Biochemist: The target is a DUF2442 domain-containing protein from Prolixibacteraceae: MKIVEEPIVDYQIKIAVTGTVILDNYKLQITFNDETKTIVDFESFLKNSQHPAIKKYLDKTNFRNFEIVDGNINWNDYDMIFPVEDLKKGQIS

The starting nanobody, numbered sequentially like the target, is: EVQLVESGGGLVQAGESLRLSCAASGSSVSFYGAGWYRQPPGKQREGVAAIMNGISPYYAESVKGRFAISKANAKNTVYLQMNSLRPEDTAVYYCKVLHGDNRYWGQGTQVTVSS

Predicted starting complex, target first:
Amino acid sequence: MKIVEEPIVDYQIKIAVTGTVILDNYKLQITFNDETKTIVDFESFLKNSQHPAIKKYLDKTNFRNFEIVDGNINWNDYDMIFPVEDLKKGQIS
Amino acid sequence: EVQLVESGGGLVQAGESLRLSCAASGSSVSFYGAGWYRQPPGKQREGVAAIMNGISPYYAESVKGRFAISKANAKNTVYLQMNSLRPEDTAVYYCKVLHGDNRYWGQGTQVTVSS
Repeated sequence: MKIVEEPIVDYQIKIAVTGTVILDNYKLQITFNDETKTIVDFESFLKNSQHPAIKKYLDKTNFRNFEIVDGNINWNDYDMIFPVEDLKKGQIS
Repeated sequence: EVQLVESGGGLVQAGESLRLSCAASGSSVSFYGAGWYRQPPGKQREGVAAIMNGISPYYAESVKGRFAISKANAKNTVYLQMNSLRPEDTAVYYCKVLHGDNRYWGQGTQVTVSS
């Protein structure tokens, strides 16, 4: 009788964004699929960028215009996107 | 004006690797962001990987651990290393770069993975 072994599959609980609340200035409260919440402040990243296509998000209309796509916050068809793990840690600088 | 030339696609067997290149040409080209997208047969285009100065590279969950995006600064070229390819990776792959206030697209390169 053979011992039945399950194949080793990539066992990872995928961290995913499930919701956001737009806070004042450049802050988002981000809710993840484990129901935890993190407040991420994008101000320093945006102000320190030298690139026009990133600095356009200093206009709050542009900053607030994002979608949740594939469990992540997605600005303008992946023009600006951060690894979800970095959002959860609050490490986007 | 920026023009993009993609290369490196082709027909491969499942489990094999390919390296896609996207070379940008034109006067004074310097880009700070780039991405790879794919359009599987009969499906909508989807994002695969993105790289932007100051941020760790982004990967779609379906390719994490198998694909690696990089750029060569002096060559104005962005790469996608695709390892452990699967039939579901079959698609036309497109490169996008961000330069100035504009985004630029390549014409696409076909990747076909047979089982």

Structural biologist: All structures and outcomes here are predicted, not measured, and real binding may differ.

Biochemist: The first trial makes A50M and Y58F in CDR2 and G100E in CDR3. Is predicted binding tighter or looser?

Structural biologist: Much tighter, so this becomes the current lead. M50 packs against target Y78 and I81, which alanine only grazes, and F58 keeps tyrosine's contacts with both. E100 makes no steady contact. Better hydrophobic filling is a plausible cause, though no replacement is isolated.

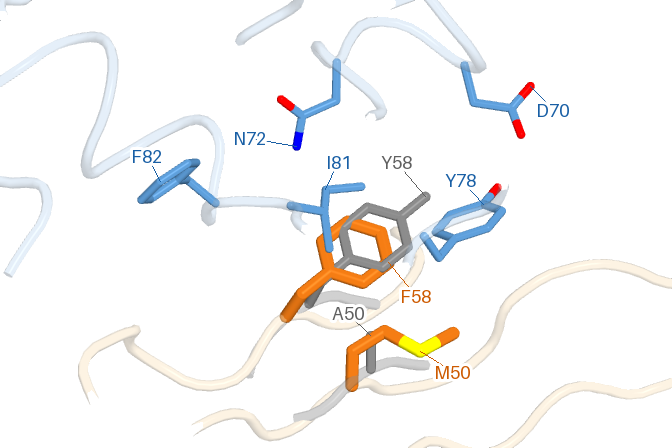
Y58F and A50M near target Y78 and I81, with old side chains gray, new ones orange and target residues blue. Only one of the repeated predictions is pictured each time, with dashes for its possible hydrogen bonds; some don't hold up in repeat predictions, and the text doesn't count them.

Biochemist: Is the I55R, F58Y variant predicted to be the better binder?

Structural biologist: No, worse. R55 keeps isoleucine's packing on target F45 and F82, adding a salt bridge to D86 and hydrogen bonds to the C-terminal backbone. Y58 packs as before. However, binder S56 loses target P83 and D86, which may outweigh the gains.

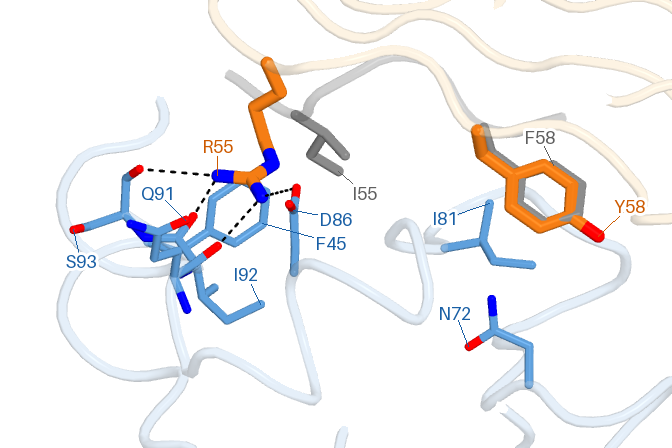
I55R and F58Y with target F45, I81, D86 and Q91 to S93.

Biochemist: Will the target be bound less tightly after Y32K, in CDR1, and N53G, in CDR2?

Structural biologist: Yes, far less tightly in the prediction, with no reliable pose. In the current lead, Y32 rests on target H51 and P52, and N53 hydrogen-bonds to H51. Losing both the ring and the amide probably leaves that patch unsupported.

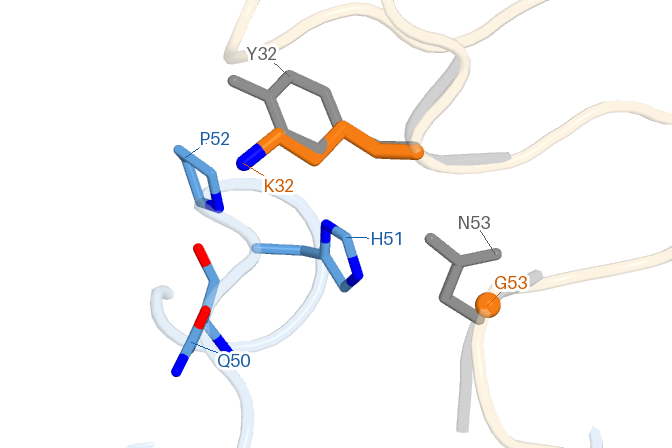
Y32K and N53G laid onto the earlier pose, beside target H51 and P52.

Biochemist: True or false: M52I with R103H weakens predicted binding.

Structural biologist: True, greatly, and the binder cannot be placed with confidence. M52 ordinarily touches target I54, while R103, in CDR3, binds target D79 and the N76 backbone. Shorter, mostly neutral histidine probably cannot keep that salt bridge, though branching at 52 may also hurt.

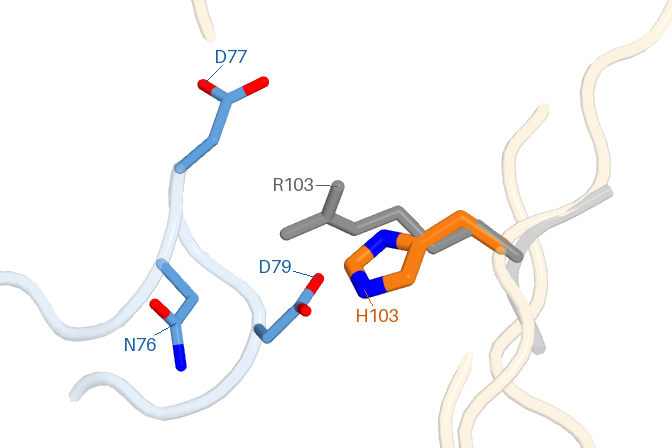
R103H laid onto the earlier pose, near target N76, D77 and D79.

Biochemist: Tighter or looser after M50L, P57Y and D101Q?

Structural biologist: Much looser, the model predicts, with no dependable pose. The replacements alter M50's fit against target Y78 and I81, add bulk where P57 skims target P83, and remove the charge pairing D101 with target K56. Any could be responsible.

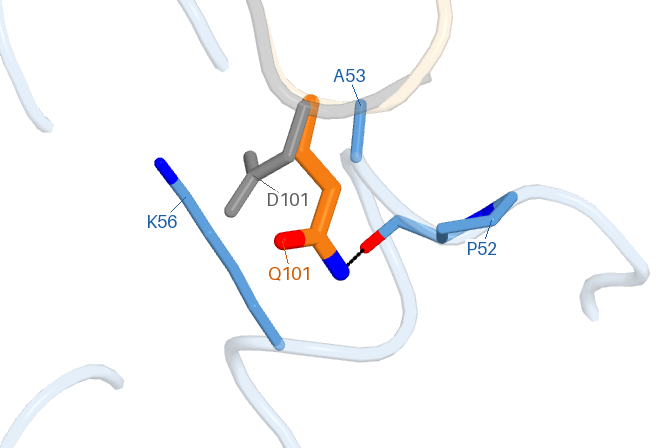
D101Q with target P52, A53 and K56.

Biochemist: Is the M52Y, P57N variant predicted to bind better?

Structural biologist: Yes, and it becomes the current lead. Position 52 leaves target I54 to pack on Y78 and D79 and hydrogen-bond to the Y78 backbone, which suits a ring with a polar tip. N57, like proline, only brushes target P83. Binder E100 also gains a backbone hydrogen bond with target A53.

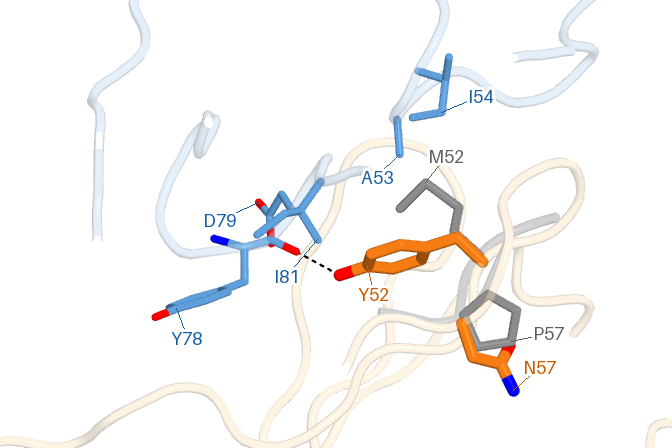
M52Y and P57N with target I54, Y78, D79 and I81.

Biochemist: Do Y32R and F58V loosen the hold on the target?

Structural biologist: Yes, predicted binding falls sharply and the pose is uncertain. Two aromatic rings go: Y32 from target H51 and I54, and F58 from target Y78 and I81. Flexible arginine and small valine presumably cover these surfaces poorly.

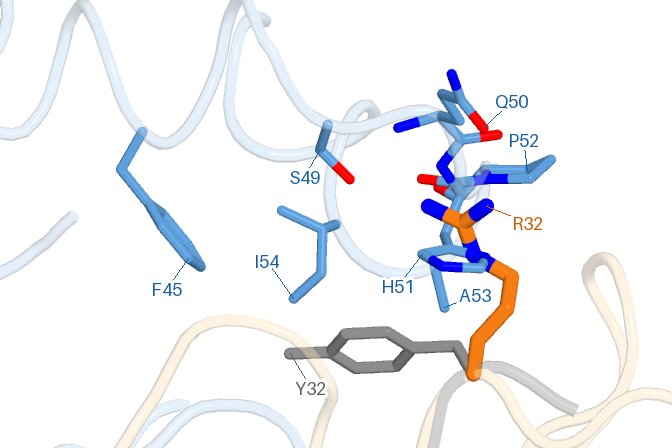
Y32R laid onto the earlier pose, near target H51 and I54.

Biochemist: True or false: F58K with L98F makes a weaker binder.

Structural biologist: True, predicted far weaker, without a trustworthy pose. Lysine would bring charge to hydrophobic target Y78 and I81, while phenylalanine might crowd the spot in CDR3 where L98 meets target A53 and D79.

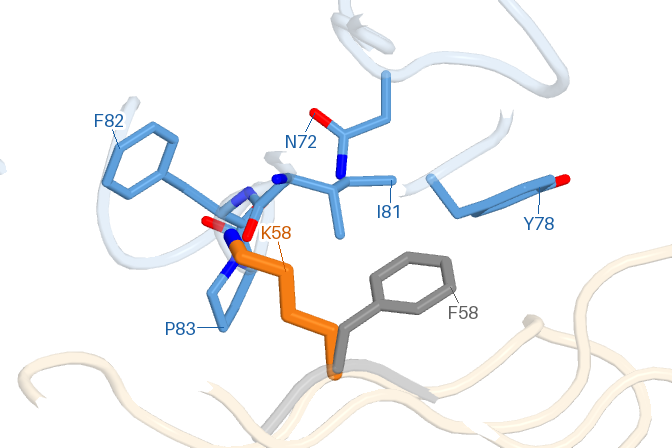
F58K laid onto the earlier pose, near target Y78 and I81.

Biochemist: Tighter or looser with G54Y and S56G in CDR2?

Structural biologist: Predicted much looser. Y54 trades glycine's backbone bond to target S93 for packing on F45, I54 and F82 and a bond to the I81 backbone. G56 loses serine's contacts with target P83 and D86, and binder Y32, M50 and Y52 each lose a contact. The new ring may displace its neighbours.

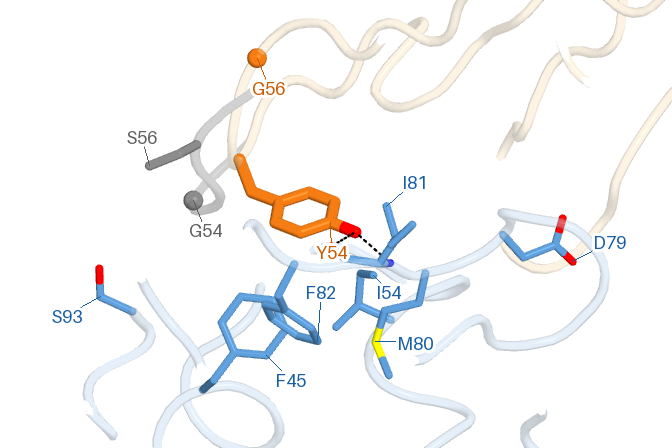
G54Y and S56G with target F45, I54, I81, F82 and S93.

Biochemist: Is the M50A, F58Y variant expected to be better?

Structural biologist: No, far worse, with no convincing pose. Both replacements restore starting residues facing target Y78 and I81. Tyrosine keeps the ring, so I suspect the gap left by methionine.

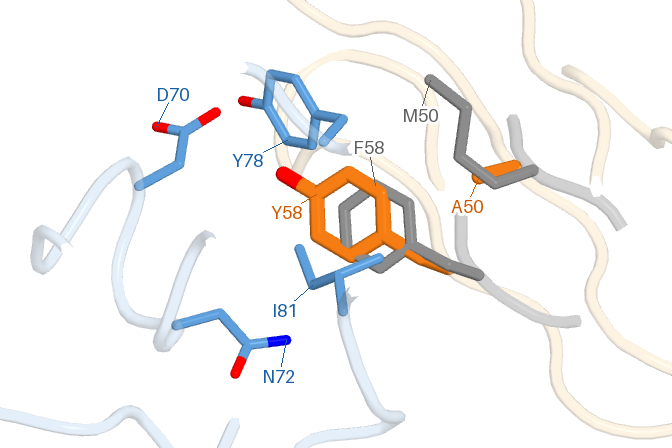
F58Y and M50A with target Y78 and I81.

Biochemist: Will N53D with F58Y bind less tightly?

Structural biologist: No, about equally in the prediction, and the current lead stays. D53 grazes target H51 as asparagine does, and Y58 retains the packing on target Y78 and I81. That supports suspecting M50A in the previous trial.

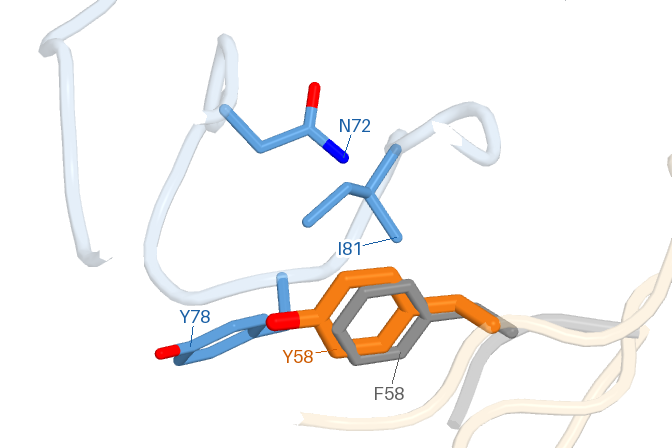
F58Y with target N72, Y78 and I81.

Biochemist: True or false: N53D with S56D weakens binding.

Structural biologist: False, predicted binding strengthens, and this becomes the current lead. D53 now packs against target H51. D56 keeps the contact with target P83 but replaces serine's hydrogen bond to D86 with a close approach of like charges. That would normally be unfavorable, so the contacts do not fully explain the gain.

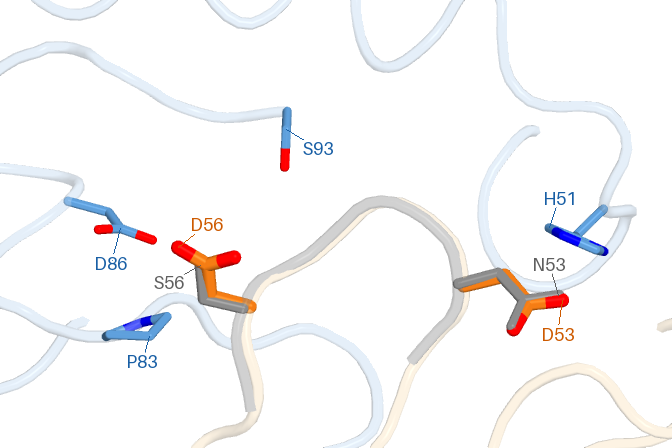
S56D and N53D with target H51, P83 and D86.

Biochemist: Tighter or looser after Y52Q and L98Q?

Structural biologist: Neither, by the prediction, so neither replacement is kept. Q52 gives up target Y78 and D79 but hydrogen-bonds to the I81 backbone. Q98 leaves target A53, stays against D79 and bonds to its backbone. These polar contacts may offset the lost packing.

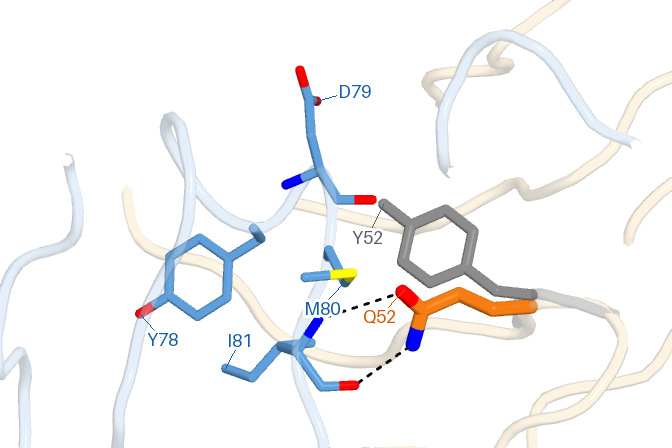
Y52Q beside target Y78 to I81.

Biochemist: Is the variant with G54H, K96V and E100I predicted to be better?

Structural biologist: No, much worse, and the pose shifts. H54 meets target H51, whereas glycine skims F45, and I100 swaps a backbone bond with target A53 for packing on P52 and A53. V96 loses the salt bridge to target D79, and framework R45 loses its bridge to target D77. The new packing apparently cannot compensate.

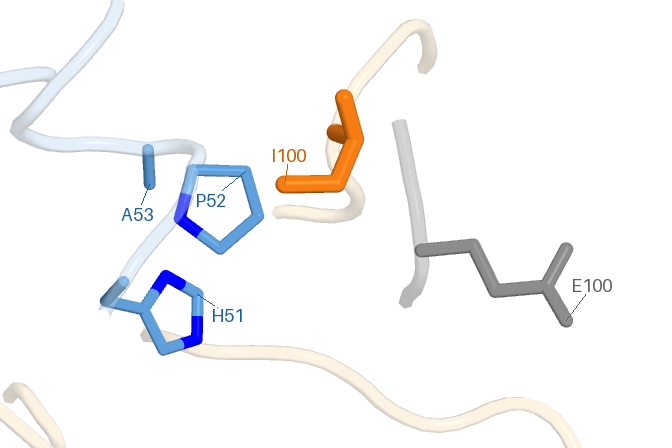
E100I near target H51, P52 and A53, with the old binder laid onto the new pose.

Biochemist: Will the target be held less tightly after Y52D, D56S and F58Y?

Structural biologist: Yes, far less, the model suggests, and it finds no secure pose. S56 and Y58 have appeared in well-placed designs, so suspicion falls on D52, which would put a short, negative side chain where tyrosine packs against target D79.

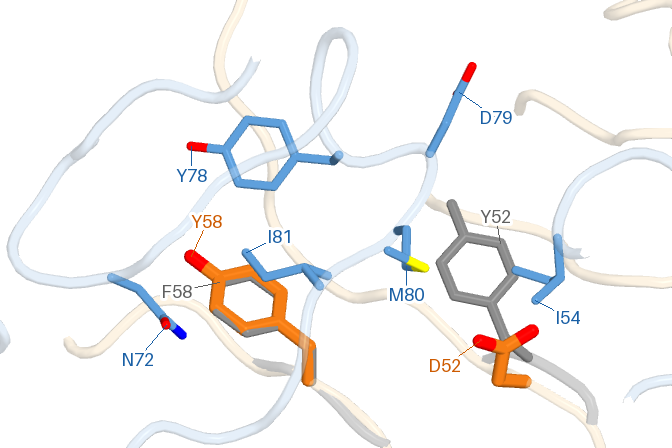
Y52D and F58Y laid onto the earlier pose, near target Y78, D79 and I81.

Biochemist: True or false: Y52F with L98R gives a weaker binder.

Structural biologist: True, predicted much weaker. F52 still touches target D79 but, lacking the hydroxyl, loses the bond to the Y78 backbone. R98 abandons leucine's packing and approaches positively charged target K56, as does binder R103. Lost bonding and repulsion could both contribute.

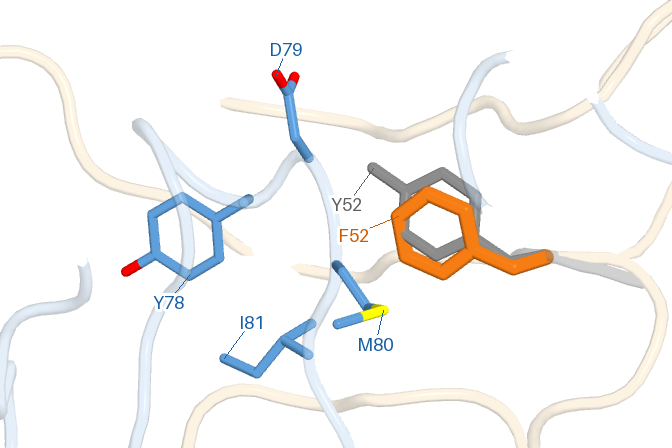
Y52F beside target Y78 to I81.

Biochemist: Tighter or looser with D101P and R103Y?

Structural biologist: Predicted looser. P101 loses the salt bridge to target K56. Y103 offers target D79 a hydrogen bond in place of arginine's salt bridge, and binder K96 loses its bridge to D79 too. Charge pairing seems valuable here.

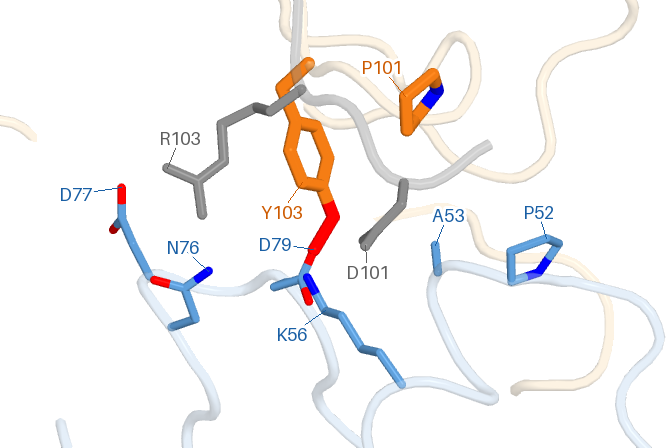
R103Y and D101P with target K56, N76 and D79.

Biochemist: Is the D56S, F58Y, H99D variant predicted to bind better?

Structural biologist: No, comparably, so the current lead stays. S56 regains its hydrogen bond to target D86, Y58 packs like phenylalanine, and D99 brushes target A53, where histidine has no steady contact. Aspartate at 56 therefore looks dispensable.

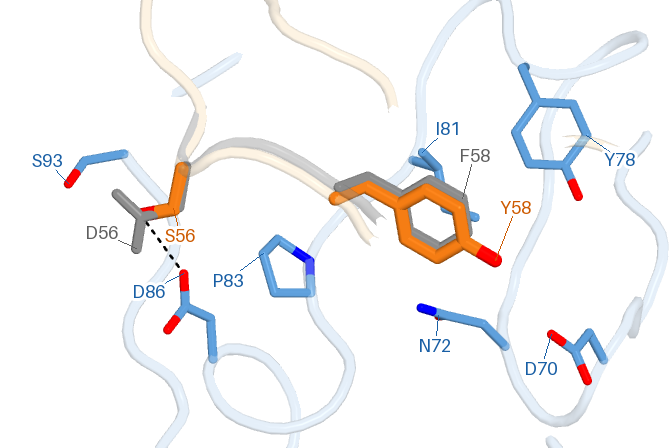
F58Y and D56S with target Y78, I81, P83 and D86.

Biochemist: Which design is best overall?

Structural biologist: The one carrying A50M, M52Y, N53D, S56D, P57N, Y58F and G100E, predicted to bind far better than the start: EVQLVESGGGLVQAGESLRLSCAASGSSVSFYGAGWYRQPPGKQREGVAMIYDGIDNFYAESVKGRFAISKANAKNTVYLQMNSLRPEDTAVYYCKVLHEDNRYWGQGTQVTVSS

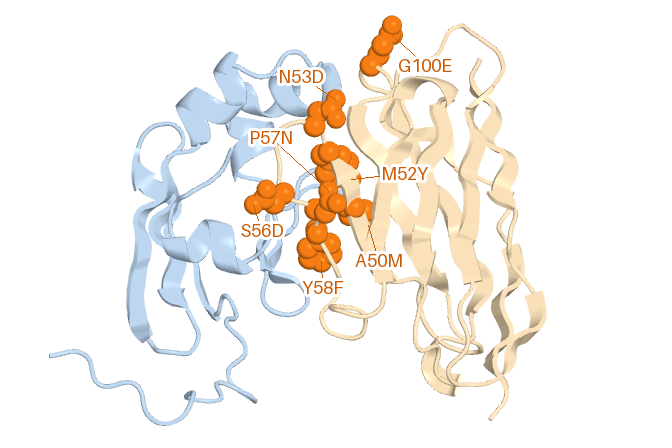
The final complex, with the target pale blue, the binder pale orange and changed side chains as orange spheres.

Biochemist: What does this target want from a binder?

Structural biologist: The predictions favor covering target Y78 and I81 with methionine at binder position 50 and phenylalanine or tyrosine at 58. They favor tyrosine at 32 against target H51, isoleucine at 55 against F45 and F82, and a side chain at 52 that can hydrogen-bond to target backbone, either tyrosine or, alongside Q98, glutamine. Serine and aspartate both fit at 56.

They also favor complementary charges: binder K96 and R103 for target D79, D101 for K56, and framework R45 and K64 for D77 and E85. Designs fare poorly when they lose the ring at 32 or 58, shorten 50, enlarge G54, put aspartate at 52 or phenylalanine or arginine at 98, or break the CDR3 salt bridges. Every trial combines replacements, so these individual preferences remain inferences.